# Reshaping an antibody Fv against a SnoaL-like polyketide cyclase

An arginine stands out from a loop of the SnoaL-like polyketide cyclase of Thiodiazotropha, meeting the starting antibody's light chain with both its side chain and its backbone. The heavy chain covers the rest of that loop, the adjoining strands and a nearby acidic patch. All structures and binding effects here come from computation, not experiment.

Target sequence: MQTPSEIVREWFDRVWNNGEAEFIDVGLAECCELTGLTPQPIQSPSDFHQFHQMMNNLFEDIHVEIDHIMESGESCSGVVTVTGTHRQSGRAIQFQSSFFGRIEEGKICHAINLTDYLSVLVQIGALPADAVEKGLAGESAL

Starting Fv: VH: EVQLVESGGGLVQPGGSLRLSCAASGFDIDEFAIHWVRQSPGKGLEWVARINALIGKARYADSVKGRFTISADTSKNTAYLQMNSLRAEDTAIYYCSRLQGDPSGGIGYWGQGTLVTVSS VL: DIQMTQSPILLSASVGDRVTITCRASQDNGGDSAWYQQRTNGSPRLLIYSDSKLQSGVPSRFSGSRSGTDFTLTISSLQPEDEADYYCQQKYDSFFTFGAGTKVEIK

The two are predicted to dock like this:
């Protein structure tokens, strides 16, 4: 019987590090809710397949390293570092995401993700390096 | 200004080895993937290999896989192509290159090239 | 594997002529194209990227377009300095694939 943290470690390793898209159907509940990865919640393995394909179309060599992970009851949370190469620009990228997830019957059924997409956009050149500073000061970042 | 300068080409016998260098300036080589592209009279332009020096990940064309190794030394801002088990069909001008970036889908920077001749 | 079939192999034209070079990809994979110029004894120079976007410093007489798997480079009014070899290129997955090239000569 796998613990919540063992399930999450296997999820990142198989889905992202090894690119085993078929494991999405094993690791996610049929009816799930994952927020913070896309503008609308991911509510099924099919939705996650679309997100997974989009990320692999945008980035080569996606790798997820778990920086911190902890569990309590049926919940697991942590911080990961994601690395890869942005296909269009050739830029090397490295960014962090945090997650809170709940496991039911050996499957991820609910998760909240906080993903540093602003850092990605700065790294690939879609936003200037001072975008956050200017935005917080009330100026247009573009 | 972004510059890529190749060196290390020369004449070598079939089965021999050669190491090419690509010295980069104007950017850090862990910011962008570095590519090798070669050009021969018979085959034209052919992509050879690339490396993401930030994470140490490399990719190779099938024609060189197992014989060539791309690497990088970020402290010297230099990429390398180690070519082993060389064949006559590896004879070419080898270019070091980088995508334009920001955002671009093309190879915007090329070195001047270094000639590798593999002959009996 | 993607093959890029470039035509013509040789194009002879006069200064001021409209010149068109075509590449066809063997599969429609949605990948972007790029075009390169290479003058005698020079390295390739990027002209067009993302099918139709003009690289900085490239004269506006150069343009690119796409229709399905067909990619086209056009020189609207050929100039003497345009005498060169031209290559199309497509990126698919992690690989770049180039056309065989077109030699453009001024007659």

Binder residues are marked VH or VL, and unmarked residues belong to the target. Numbering runs sequentially along each chain and follows no antibody scheme. Each variant is compared with the working design, the best so far.

## 1. VH D30→N and VH S104→G

Together, VH D30→N and VH S104→G give a large predicted loss. Beforehand, VH D30 only grazes A92, and VH S104 lies lightly against Q88 and S89. Afterwards, the Fv has no reliable placement on the target. Such faint contacts do not explain the loss, although an extra glycine may make CDR-H3 too flexible. The starting Fv remains the working design.

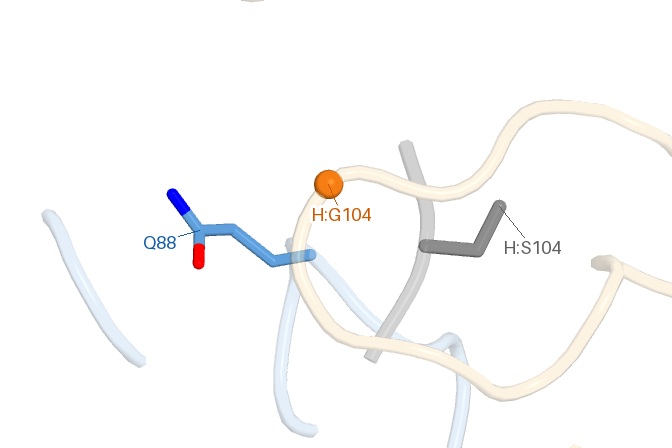
VH S104→G is shown near Q88, with the old side chain in gray, the new residue in orange and the target in blue. Dashes in these pictures mark polar contacts in a single prediction; some don't hold up in repeat predictions, and the text doesn't count them.

## 2. VH R50→L and VH L99→S

Predicted binding is sharply reduced by VH R50→L with VH L99→S. In the working design, VH R50 rests against E60 and forms salt bridges with E60 and D61, while VH L99 covers S89 and G90. The variant yields no trustworthy complex. Leucine cannot pair with the acidic patch, and serine offers the loop little nonpolar surface, so either could be responsible. Neither is kept.

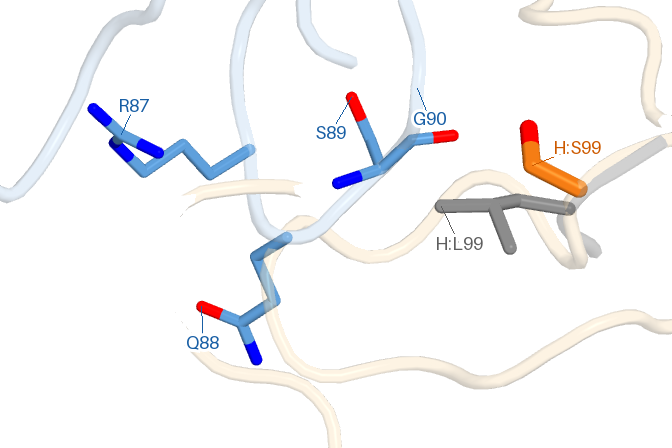
VH L99→S is shown beside R87, Q88, S89 and G90, with the variant overlaid on the earlier design's pose.

## 3. VH F32→N and VH D102→F

The pair VH F32→N and VH D102→F is predicted to boost binding. Where VH F32 leans on R91, the asparagine contacts G90 and R91 and hydrogen-bonds to the S89 backbone. In CDR-H3, VH position 102 trades a salt bridge with R91 for ring contacts with Q88, G125 and A126. New hydrogen bonds also link the VH E31 backbone to R91 and the VH P103 backbone to Q88.

The small residues G125 and A126 plausibly let a flat ring lie close, but this variant cannot divide the credit. Both replacements enter the working design.

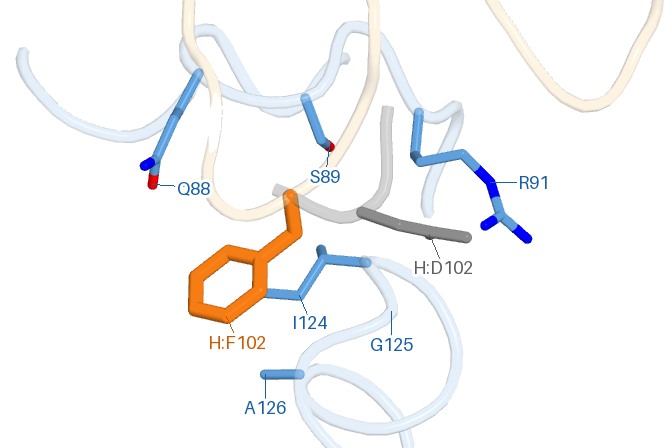
VH D102→F is shown among Q88, S89, R91, I124, G125 and A126.

## 4. VH F102→G and VL D93→G

Combining VH F102→G with VL D93→G is predicted to be severely damaging. The first removes the ring lying on Q88, G125 and A126. The second removes the salt-bridge partner of R87, at a CDR-L3 position whose backbone also hydrogen-bonds to that arginine. No dependable binding mode remains, perhaps because both loops lose a side chain and gain flexibility at once. The working design stands.

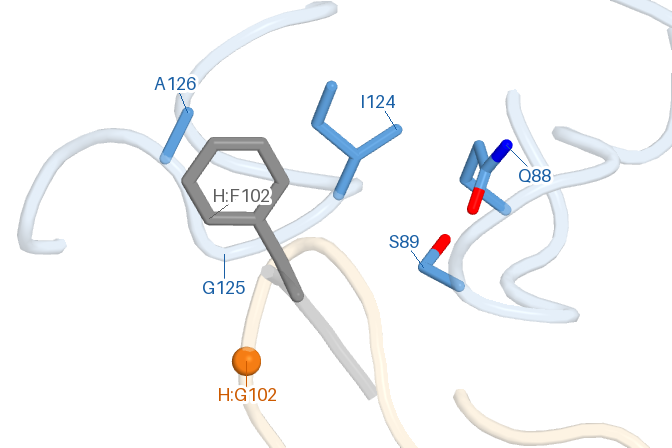
VH F102→G is shown with Q88, S89, I124, G125 and A126.

## 5. VH G101→D and VL S94→I

A large predicted loss follows VH G101→D and VL S94→I. In the working design, VH G101 just brushes S89 and VL S94 hydrogen-bonds to E60; the variant's contacts are too uncertain to read. Isoleucine has no hydroxyl to offer E60, and aspartate may not fit a turn shaped around glycine. These explanations cannot be separated, and both replacements are dropped.

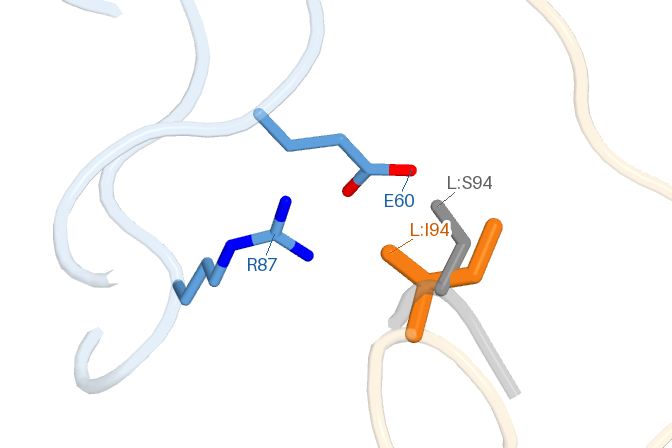
VL S94→I is shown near E60 and R87.

## 6. VH E31→Q and VL K91→M

VH E31→Q and VL K91→M are together predicted to diminish binding. The glutamine preserves the hydrogen bonds to R91 and A92, as expected for bonds made by the binder's backbone. The methionine lies against R87 but loses the lysine's hydrogen bond to that residue's backbone. Meanwhile, VH N32 gives up its bond to S89 and its packing with R91. The cost may therefore arise in either chain, and the working design is retained.

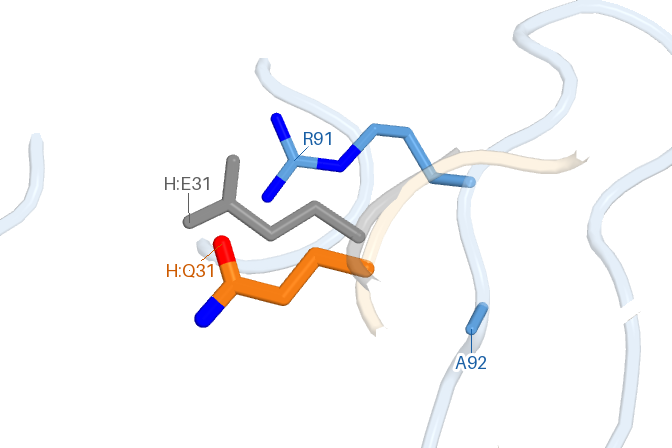
VH E31→Q is shown beside R91 and A92.

## 7. VH N32→F

On its own, VH N32→F is predicted to be advantageous. The restored phenylalanine contacts G90 and R91 as the asparagine does, but lacks the hydrogen bond to S89. The VH E31 bond to R91 and the VH F102 contact with Q88 also drop out. The contacts alone do not explain the gain, though a broad ring may cover the R91 side chain better.

This variant becomes the working design. It differs from the start only by VH D102→F, which isolates that replacement as a predicted gain.

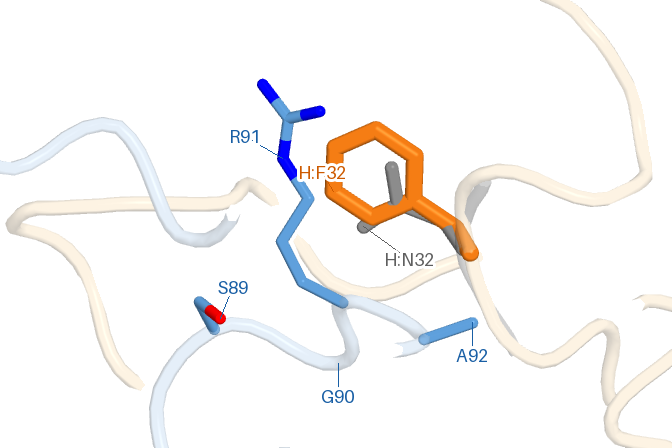
VH N32→F is shown with S89, G90, R91 and A92.

## 8. VH G105→Y and VL D93→G

With VH G105→Y and VL D93→G, predicted binding is greatly reduced. VH G105 only skims Q88 in the working design, whereas VL D93 holds R87 through charge and a backbone hydrogen bond. The variant cannot be placed with confidence. Tyrosine may crowd CDR-H3, and VL D93→G is suspect because it also appears in variant 4, but neither is tested alone. Both are set aside.

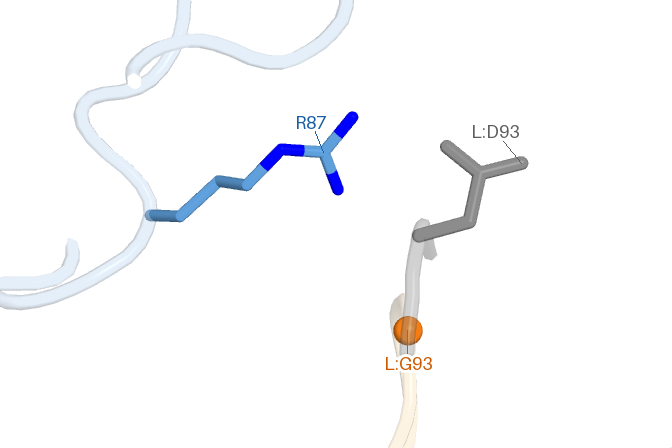
VL D93→G is shown next to R87.

## 9. VH F102→G and VL F96→L

Pairing VH F102→G with VL F96→L brings a predicted loss. The ring's contacts with G125 and A126 give way to a glycine that hardly reaches S89 and I124. CDR-H3 adjusts: VH P103 settles on G125 and A126 but loses its bond to Q88, and VH S104 now contacts Q88. VH F32 also loses contact with G90.

Neither residue at VL position 96 touches the target steadily, so the missing VH ring is the likelier cause, though an indirect VL effect is possible. A bound pose survives here, hinting that VL D93→G contributes to the larger loss in variant 4. The working design stays.

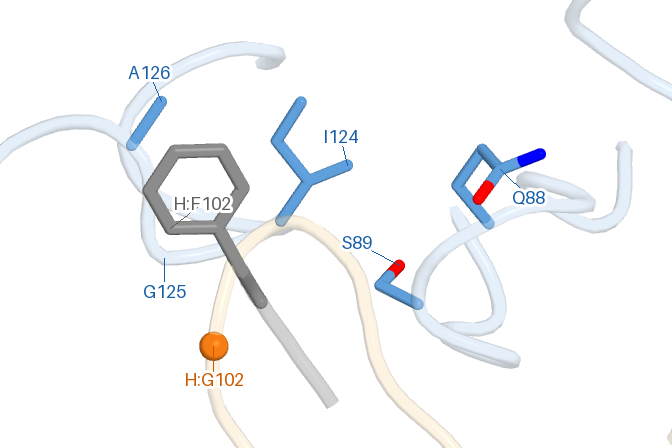
VH F102→G is shown against Q88, S89 and the stretch from I124 to A126.

## 10. VH R59→N and VL K91→T

Predicted binding is essentially unchanged by VH R59→N and VL K91→T. The asparagine exchanges a salt bridge with D61 for a glancing contact. The threonine loses the hydrogen bond to the R87 backbone and makes no lasting contact, while VL D93 loses both its salt bridge and its hydrogen bond to R87.

These polar contacts thus appear dispensable here. Any harm from VL D93→G may have more to do with loop shape than with charge. Neither replacement is carried forward.

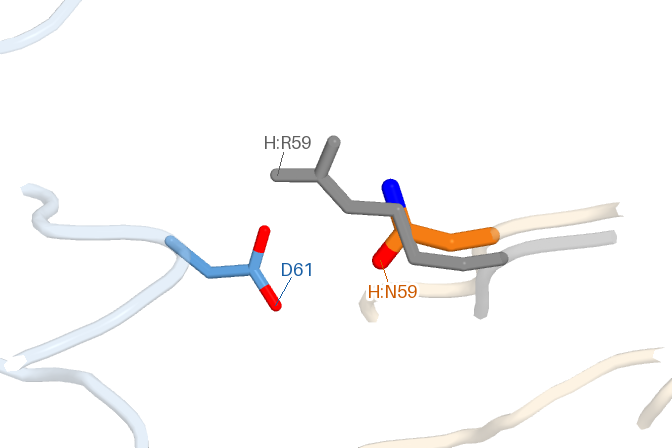
VH R59→N is shown beside D61.

## 11. VH D30→S and VH I55→Q

VH D30→S and VH I55→Q produce a predicted gain. VH position 30 only grazes A92, before and after. In CDR-H2, the isoleucine simply rests on T83, whereas glutamine keeps that contact and hydrogen-bonds to the T83 side chain and the backbones of D61 and T83. VH R50 also picks up packing against E60.

An amide that reaches these polar groups is the likelier source of the gain, although the serine may contribute. Both replacements join the working design.

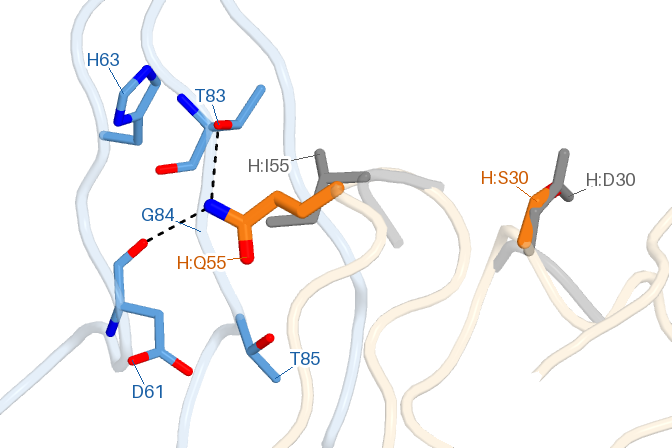
VH I55→Q and VH D30→S are shown with D61, H63, T83, G84 and T85.

## 12. VH P103→F

The single replacement VH P103→F is predicted to be highly damaging. The proline's backbone hydrogen-bonds to Q88, and with phenylalanine no credible complex emerges. Any residue could supply the same backbone carbonyl, so the loss more likely reflects missing proline rigidity or excess bulk. The proline stays.

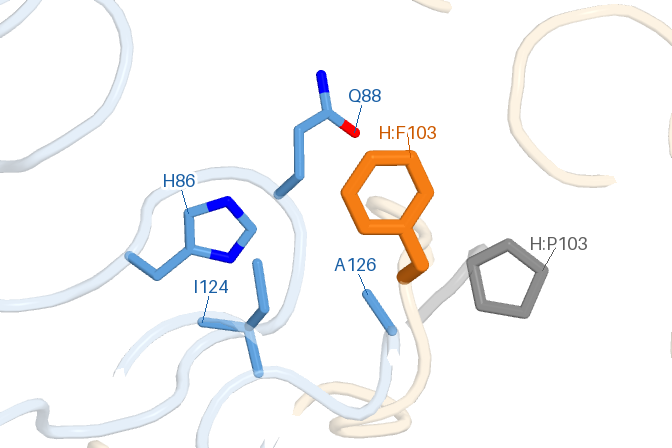
VH P103→F is shown among H86, Q88, I124 and A126.

## 13. VH P103→F and VH G105→D

VH P103→F combined with VH G105→D is predicted to diminish binding steeply. Both original residues meet Q88, the proline through a backbone hydrogen bond and the glycine only faintly. The variant's placement is unresolved. Since VH P103→F suffices for a large predicted loss, this shows only that the aspartate does not rescue it. Neither is adopted.

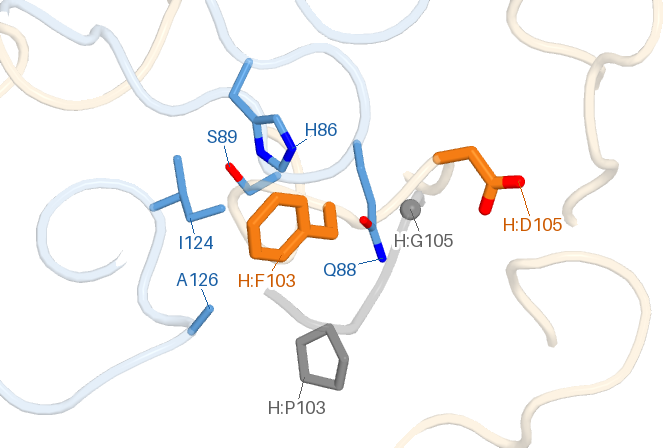
VH P103→F and VH G105→D are shown near H86, Q88, S89, I124 and A126, with the variant superposed on the earlier design's pose.

## 14. VH A33→M and VH P103→G

The replacements VH A33→M and VH P103→G give a large predicted loss. In the working design, VH A33 bonds backbone to backbone with G90, and the VH P103 backbone bonds to Q88. The variant has no convincing bound arrangement. Methionine may be too long for so close an approach, while glycine may loosen CDR-H3. Both are discarded.

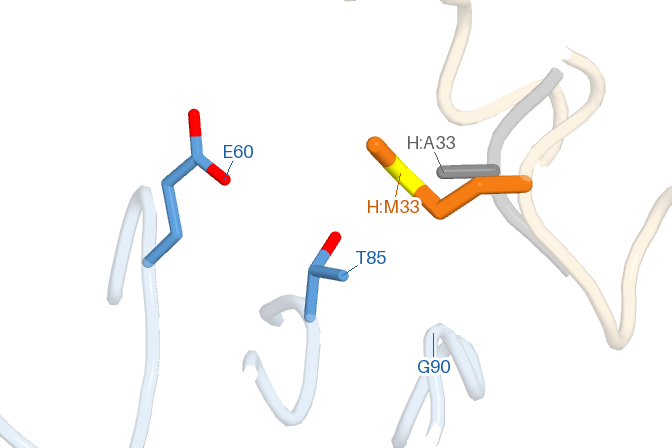
VH A33→M is shown with E60, T85 and G90.

## The final design

The best design is variant 11, which carries VH D30→S, VH I55→Q and VH D102→F with VL unchanged. Its predicted binding is greatly improved over the start. Its interface is modelled with confidence, and again includes the VH E31 bond to R91 and the VH F102 contact with Q88.

Final Fv: VH: EVQLVESGGGLVQPGGSLRLSCAASGFDISEFAIHWVRQSPGKGLEWVARINALQGKARYADSVKGRFTISADTSKNTAYLQMNSLRAEDTAIYYCSRLQGFPSGGIGYWGQGTLVTVSS VL: DIQMTQSPILLSASVGDRVTITCRASQDNGGDSAWYQQRTNGSPRLLIYSDSKLQSGVPSRFSGSRSGTDFTLTISSLQPEDEADYYCQQKYDSFFTFGAGTKVEIK

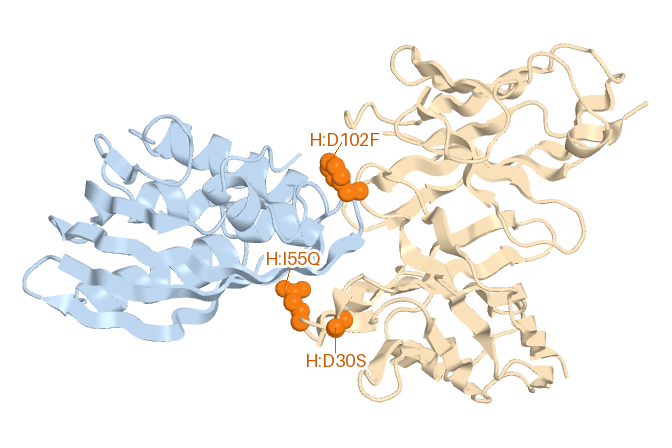
The whole final complex is shown with the target in pale blue, the binder in pale orange and side chains that differ from the start as orange spheres.

## What this target wants from a binder

The predictions favor a close fit along the target segment from R87 to A92. The backbones of VH E31 and VH A33 bond to A92 and G90, VH L99 covers S89 and G90, and phenylalanine is preferred to asparagine at VH position 32. At VH position 102, an aromatic ring reaching G125 and A126 is favored over an aspartate paired with R91.

Around E60, D61 and the T83 strand, the favored design is largely polar. VH R50 supplies positive charge, VH N52 and VH Q55 supply amides, and VL S94 supplies a hydroxyl, though none is tested alone. The VH R59 salt bridge and the VL bonds to R87 appear less essential.

The clearest replacement to avoid is phenylalanine for VH P103. Paired variants also caution against new glycines in CDR-H3 or CDR-L3, bulky or charged residues in place of the CDR-H3 glycines, a long side chain at VH position 33, and nonpolar side chains facing E60.